Researcher: The target is YgaV, a putative helix-turn-helix transcriptional regulator from Betaproteobacteria.

Its sequence is: MSSMPQAEQLIEEPIDLDRVSRALQAMAHPLRLKILCMLGEAEEIHVQGIVNLVGSTQSNISQHLSSMREKGVLISRREANHIYYRISDRRTVDLIAMFRDVFCGFAD

The starting design, a 78-residue minibinder, is: SWTVEQQRQYIQILEMSLDVLEQLAESYKAMIEEGGEGPETEENRRIYERLLKAEELFKAQIRRAKRRLRRMEREAAQ

Modelled complex:
């Protein structure tokens, strides 16, 4: 919290509270938070890469990814037999980075 | 540099963030209670403790932000 300057950056431009709210609601789940932390670091990951890193089933991971895409938190693209996901908005990346510094027990 | 409305929106973001922290803490507490002894449960305990500390930090920041808002509202009314 000593690094709350990132939250201030979210406010310096016109605020889309709907977008911020959807991103925050997406993070209120341990699996989704782990996925979002990985996407914040890697920019873009295909579905199998997420499954391998997280250790859940592909069906469960795909359900969470689809839900976050429908809420506008993620966007996807298809390349051959792979679907790639990334975070849709730079401000959402900044918001996740604020939580990553606090919660990423996956890396100290 | 911030307007009164921007300060209100900042407080809203902080309050939504605290709600996220509380929901996550609840999820991790449940996983710890259902888990046995082992490295996964110990990792979940560490995450849970960090979530509780973050909750307190956000509560403190919300209090500070609300005090600042009250000052800004008084100045705007002059």
């Amino acid at each position: 919290m000593s690094s709350m300057p990132q939250a201030e950056q979210l406010i310096e431009e016109p605020i889309d509270l709907d977008r911020v709210s959807r991103a925050l609601q997406a993070m209120a789940h341990p699996l989704r938070l782990k996925i979002l932390c990985m996407l914040g670091e890697a920019e873009e990951i295909h579905v199998q890469g997420i499954v391998n890193l997280v250790g859940s089933t592909q069906s469960n991971i795909s359900q969470h990814l689809s839900s976050m895409r429908e809420k506008g938190v993620l966007i996807s693209r298809r390349e051959a037999n792979h679907i790639y996901y990334r975070i849709s908005d730079r401000r959402t990346v900044d918001l996740i980075a604020m939580f990553r510094d606090v919660f990423c027990g996956f890396a100290d | 540099s911030w307007t009164v409305e921007q300060q209100r929106q900042y407080i809203q973001i902080l309050e939504m963030s605290l709600d996220v922290l509380e929901q996550l803490a609840e999820s991790y507490k449940a996983m710890i209670e259902e888990g046995g002894e082992g490295p996964e449960t110990e990792e979940n305990r560490r995450i849970y403790e960090r979530l509780l500390k973050a909750e307190e930090l956000f509560k403190a920041q919300i209090r500070r932000a609300k005090r600042r808002l009250r000052r800004m509202e008084r100045e705007a009314a002059q």

What is the site like?

Modeller: It is largely hydrophobic, combining the target's N-terminal segment, the stretch from L17 to K34, and the C-terminal region around F99. All structures and effects here are predictions, untested by experiment.

Researcher: The binder's S27, in helix 1, rests against target P30. What does S27Q do?

Modeller: It is predicted to be neutral, so the starting design remains the running best. Glutamine keeps that contact and hydrogen-bonds to the backbone of target A28, without evident benefit.

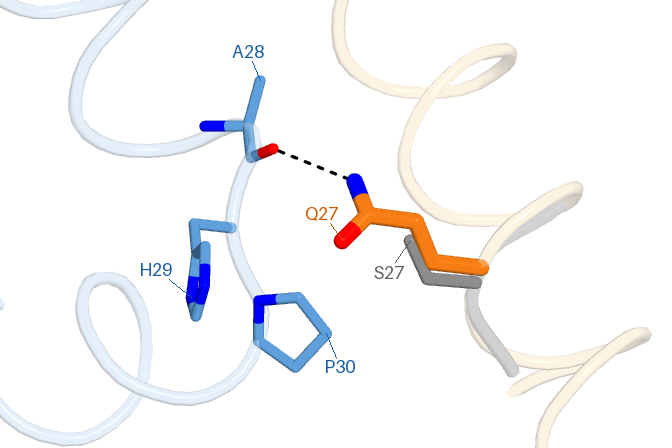
S27Q beside target A28, H29 and P30, with the old side chain gray, the new one orange and target residues blue. The close-ups each come from a single predicted structure, whose polar contacts are dashed; the description keeps to bonds found in a majority of the models.

Researcher: And I47M, in helix 2, where isoleucine has no steady target contact?

Modeller: The modelled interaction gets stronger, making this the running best. Methionine reaches target F103, probably because its long, flexible side chain can settle against the ring.

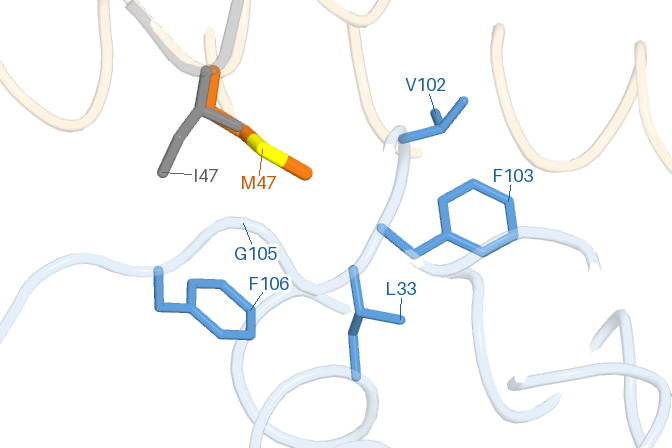
I47M near target L33, F103 and F106.

Researcher: In helix 1, Q12 grazes target L17, while V20 sits against target L24, M27 and A28. What about Q12W with V20I?

Modeller: The pair is predicted to be strongly deleterious and is dropped. Tryptophan lies against L17 and isoleucine adds target Q25, while binder L57 loses target M1. The extra bulk may disturb the fit, but neither substitution is isolated.

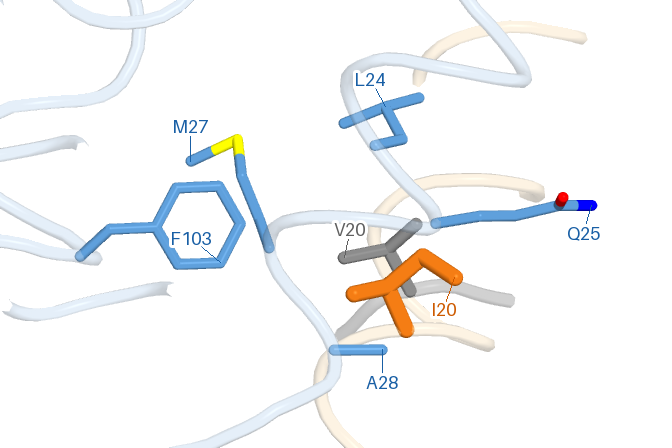
V20I among target L24, Q25, M27 and A28.

Researcher: In helix 2, M47 contacts target F103, R50 skims target M1, D101, V102 and G105, and A54 meets V102. How do M47W, R50I and A54L fare together?

Modeller: The modelled interaction gets much weaker, and the running best stands. The binder cannot be placed reliably, so contacts offer no explanation. Larger side chains at 47 and 54 might crowd the interface.

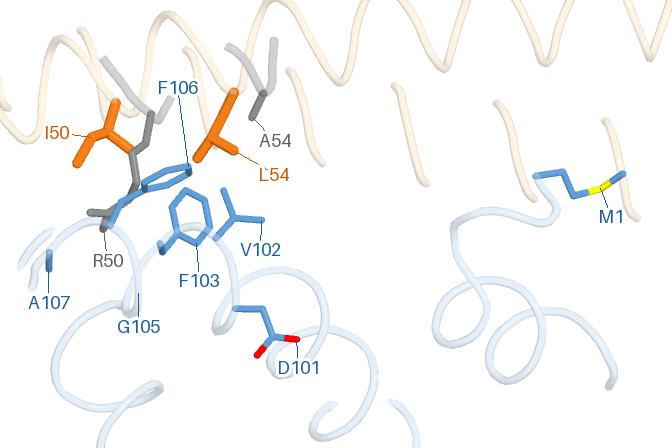
R50I and A54L near target D101, V102 and F103.

Researcher: W2, in the binder's N-terminal loop, touches target E8 and I11. What happens with W2L?

Modeller: It is predicted to be beneficial and is carried forward. Leucine contacts target A7. Binder Y10 gains target Q6, L10 and a hydrogen bond to the P5 backbone, though binder M16 loses target L24. The smaller side chain may let the target's N-terminal segment settle closer.

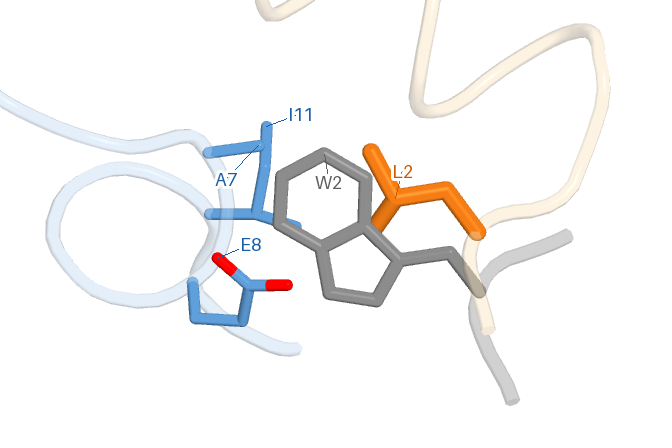
W2L beside target A7, E8 and I11.

Researcher: What about I13M, L14R and R50T? In helix 1, I13 nestles among target L10, L17 and V20, and L14 brushes target M4. R50 touches target G105 and hydrogen-bonds to the D101 backbone.

Modeller: They are predicted to be highly deleterious, and none is kept. No dependable binding arrangement emerges. Reshaping a hydrophobic contact, adding a charge beside it or removing the hydrogen bond could each contribute.

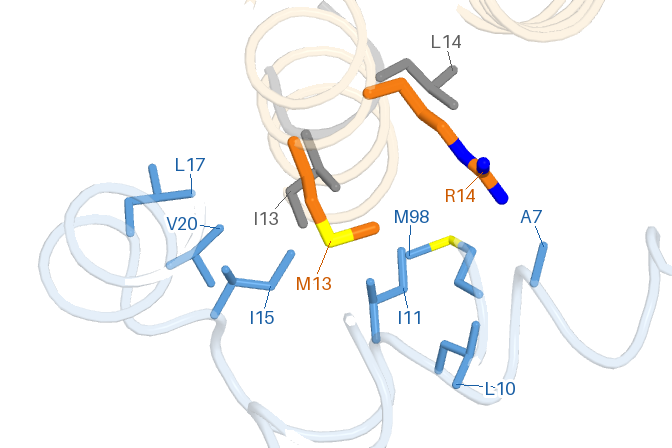
I13M and L14R near target L10, L17 and V20.

Researcher: F58, in helix 2, lies against target M4, P5 and F99. What does F58S do?

Modeller: The modelled interaction gets far weaker, so phenylalanine stays. Serine makes no lasting contact, binder L2 loses target A7, and binder Q6 and Y10 lose hydrogen bonds to target E13 and P5. The ring probably supports this neighbourhood by bridging the target's two terminal regions.

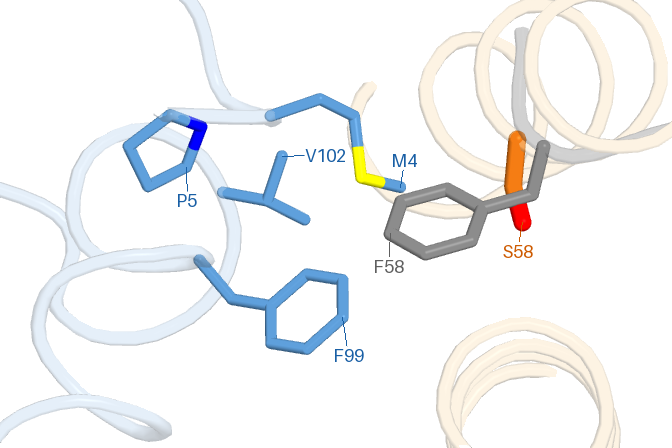
F58S facing target M4, P5 and F99.

Researcher: Suppose F58L comes with S17K and L21G, in helix 1, where S17 touches target F99 and L21 touches target F103.

Modeller: That design is predicted to be strongly deleterious and is set aside. Lysine still meets F99, but positions 21 and 58 disengage, and the same N-terminal contacts vanish as with F58S. Lost hydrophobic packing likely outweighs gains elsewhere, and glycine may loosen the helix.

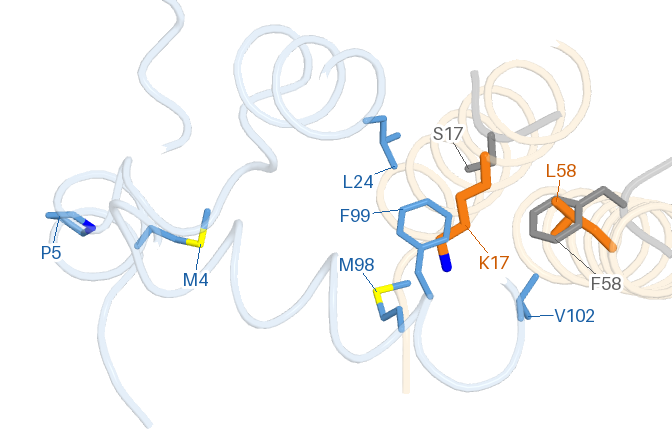
S17K and F58L near target M4, P5 and F99.

Researcher: Q61, in helix 2, contacts target M4. How about Q61E?

Modeller: The modelled interaction gets weaker, so glutamine stays. Glutamate still touches M4, but binder L2 shifts from target A7 to I11, binder Q6 loses its bond to target E13, and binder Y10 loses target Q6. Negative charge may suit the target's acidic N-terminal region poorly.

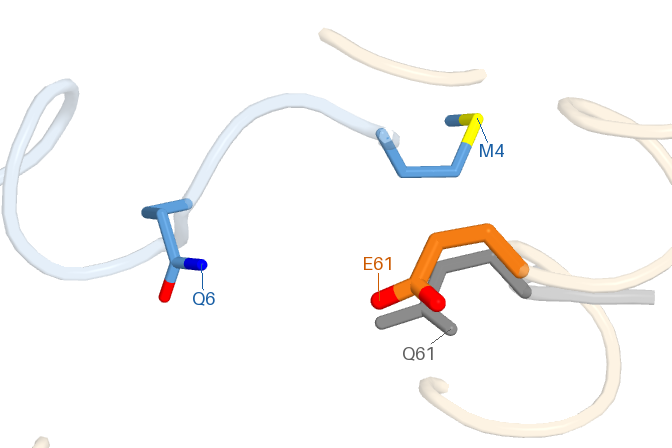
Q61E beside target M4 and Q6.

Researcher: What about S17A with M47R? The old residues touch target F99 and F103, respectively.

Modeller: The pair is predicted to be beneficial and gives the new running best. Alanine keeps F99, and arginine hydrogen-bonds to the backbone of target F106 and D108. Among other shifts, binder I13 gains F99 and binder D19 bonds to target Q25. Alanine may suit the hydrophobic surface while arginine holds the target's tail, but their contributions cannot be separated.

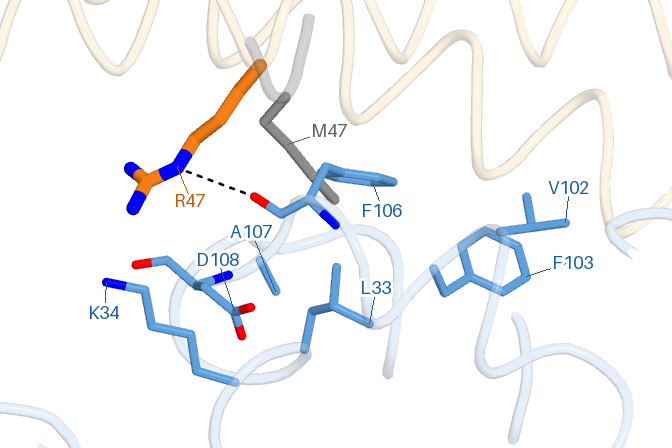
M47R near target F103, F106 and D108.

Researcher: Binder R50 now touches target F106 and bonds to the G105 backbone. What does R50A do?

Modeller: The modelled interaction gets weaker, and this design is not kept. Alanine loses both contacts, binder R47 loses its bond to target D108, and binder E43 ends up near that like-charged residue. In this setting, R50 seems to help position the tail.

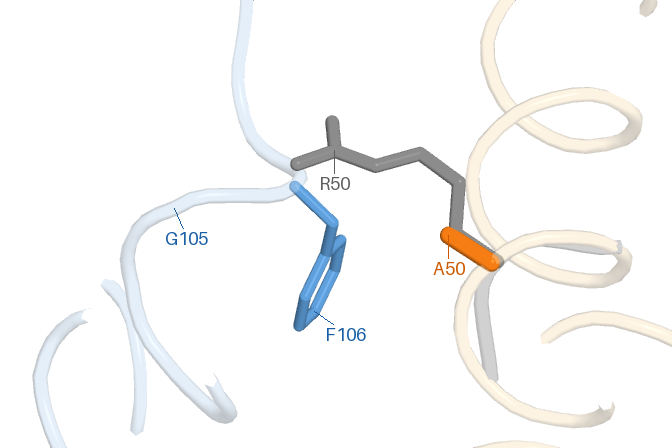
R50A beside target G105 and F106.

Researcher: And R50A together with Q12A and A54K? Q12 only brushes target L17, as A54 does target V102.

Modeller: The combination is predicted to be beneficial, and all three enter the running best. Neither alanine holds a contact, but lysine lies against V102, binder Y28 gains target F106, and binder V20 gains target Q25. Since R50A alone is unfavorable, one or both partners apparently compensate, perhaps through lysine's long hydrocarbon stem or alanine's preference for helices.

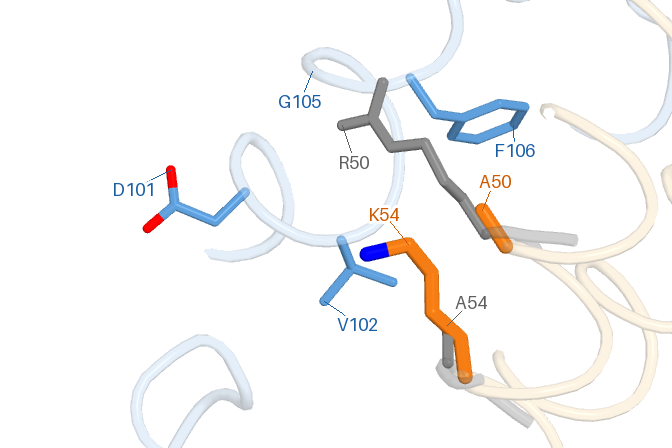
A54K and R50A near target D101, V102 and F106.

Researcher: Binder I13 now contacts target L10, L17, V20 and F99. What happens with I13E?

Modeller: The modelled interaction gets much weaker, so isoleucine stays. The variant has no trustworthy placement, probably because burying a charge among these hydrophobic residues is costly.

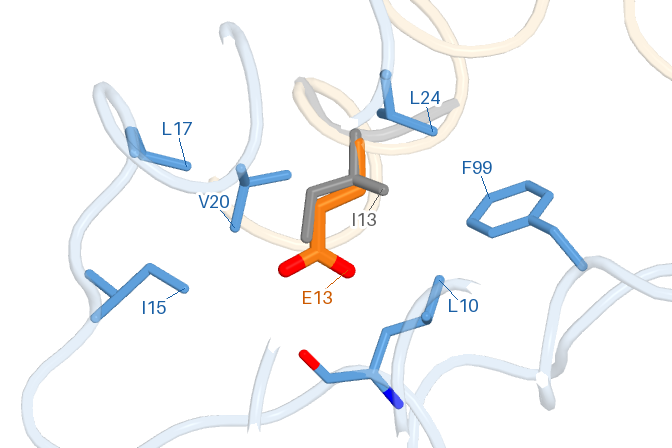
I13E laid onto the earlier design's pose, among target L10, L17, V20 and F99.

Researcher: How about R47I, L57M and Q61E, all in helix 2? R47 rests on target F106 and bonds to the backbone of F106, A107 and D108, though near the target's like-charged K34. L57 grazes target M4, and Q61 contacts it.

Modeller: They are predicted to be deleterious, leaving the running best unchanged. Isoleucine meets target V102, methionine meets target S3 and M4, and glutamate keeps M4. Binder Y10 loses target P5 and Q6. Q61E is a plausible cause, given its earlier result.

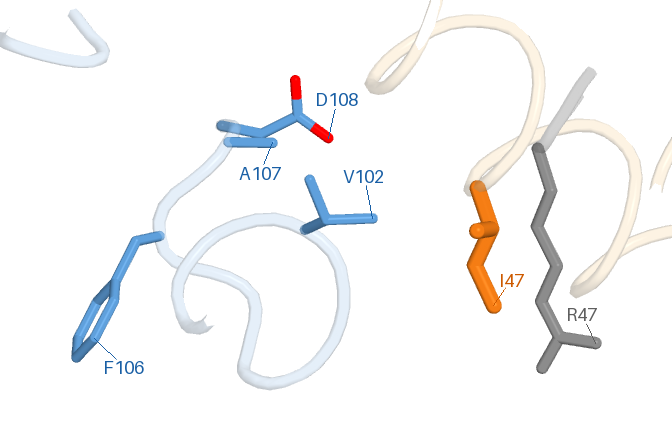
R47I near target V102, F106, A107 and D108.

Researcher: What about R47I alone, replacing that same tail-bonding arginine?

Modeller: It is predicted to be neutral, and arginine is retained. Isoleucine contacts target F103, so hydrophobic packing and relief of repulsion may offset the lost bonds. That points to L57M or Q61E in the previous design.

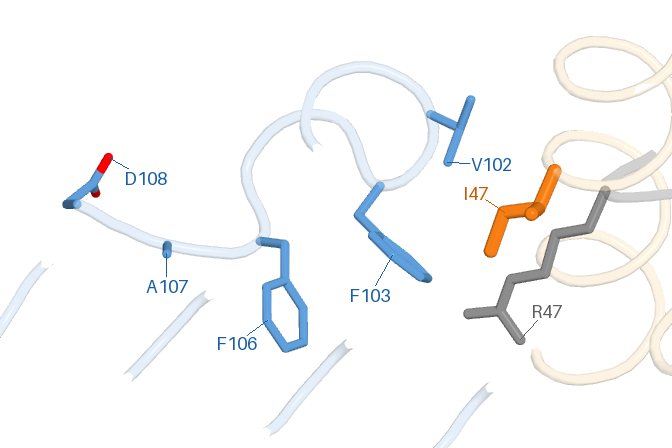
R47I beside target F103, F106 and D108.

Researcher: And R47I with D19E, in helix 1, where aspartate hydrogen-bonds to target Q25?

Modeller: The modelled interaction is about unchanged, and neither substitution is adopted. Glutamate only skims Q25, and isoleucine touches target F106. The D19 hydrogen bond appears dispensable here.

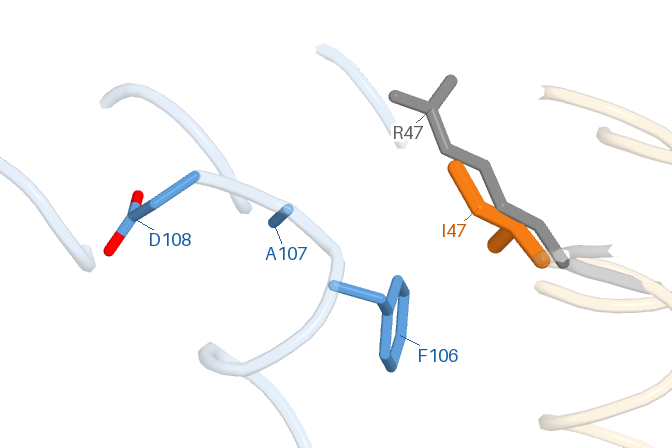
R47I facing target F106, A107 and D108.

Researcher: Which design is best overall?

Modeller: The one carrying W2L, Q12A, S17A, I47R, R50A and A54K. Its modelled interaction is much stronger than the starting design's, and its interface is confidently predicted.

Its sequence is: SLTVEQQRQYIAILEMALDVLEQLAESYKAMIEEGGEGPETEENRRRYEALLKKEELFKAQIRRAKRRLRRMEREAAQ

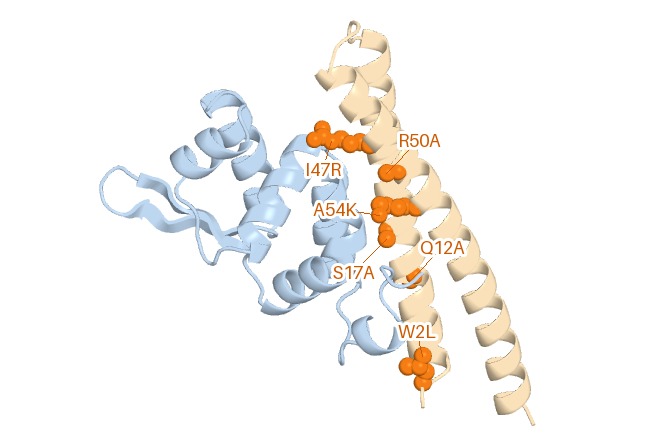
The final complex, with the target pale blue, the binder pale orange and side chains that differ from the start as orange spheres.

Researcher: What does this target want from a binder?

Modeller: The predictions favor a hydrophobic face on helix 1: I13 among target L10, L17, V20 and F99, with binder V20, L21 and L24 around target F103. On helix 2, they favor aromatic F58 bridging target M4 and F99, and uncharged glutamine at 61. Leucine is preferred to tryptophan at binder position 2, perhaps helping Y10 engage the target's N-terminal segment.

Near the target's tail, binder position 47 accepts either hydrogen-bonding arginine or a hydrophobic side chain. Alanines at 12, 17 and 50 and lysine at 54 are supported only in combinations.

The predictions argue against glutamate at 13 or 61, shrinking F58, removing R50 without compensation, and enlarging 12 and 20 together. An added contact or hydrogen bond does not by itself mean stronger predicted binding.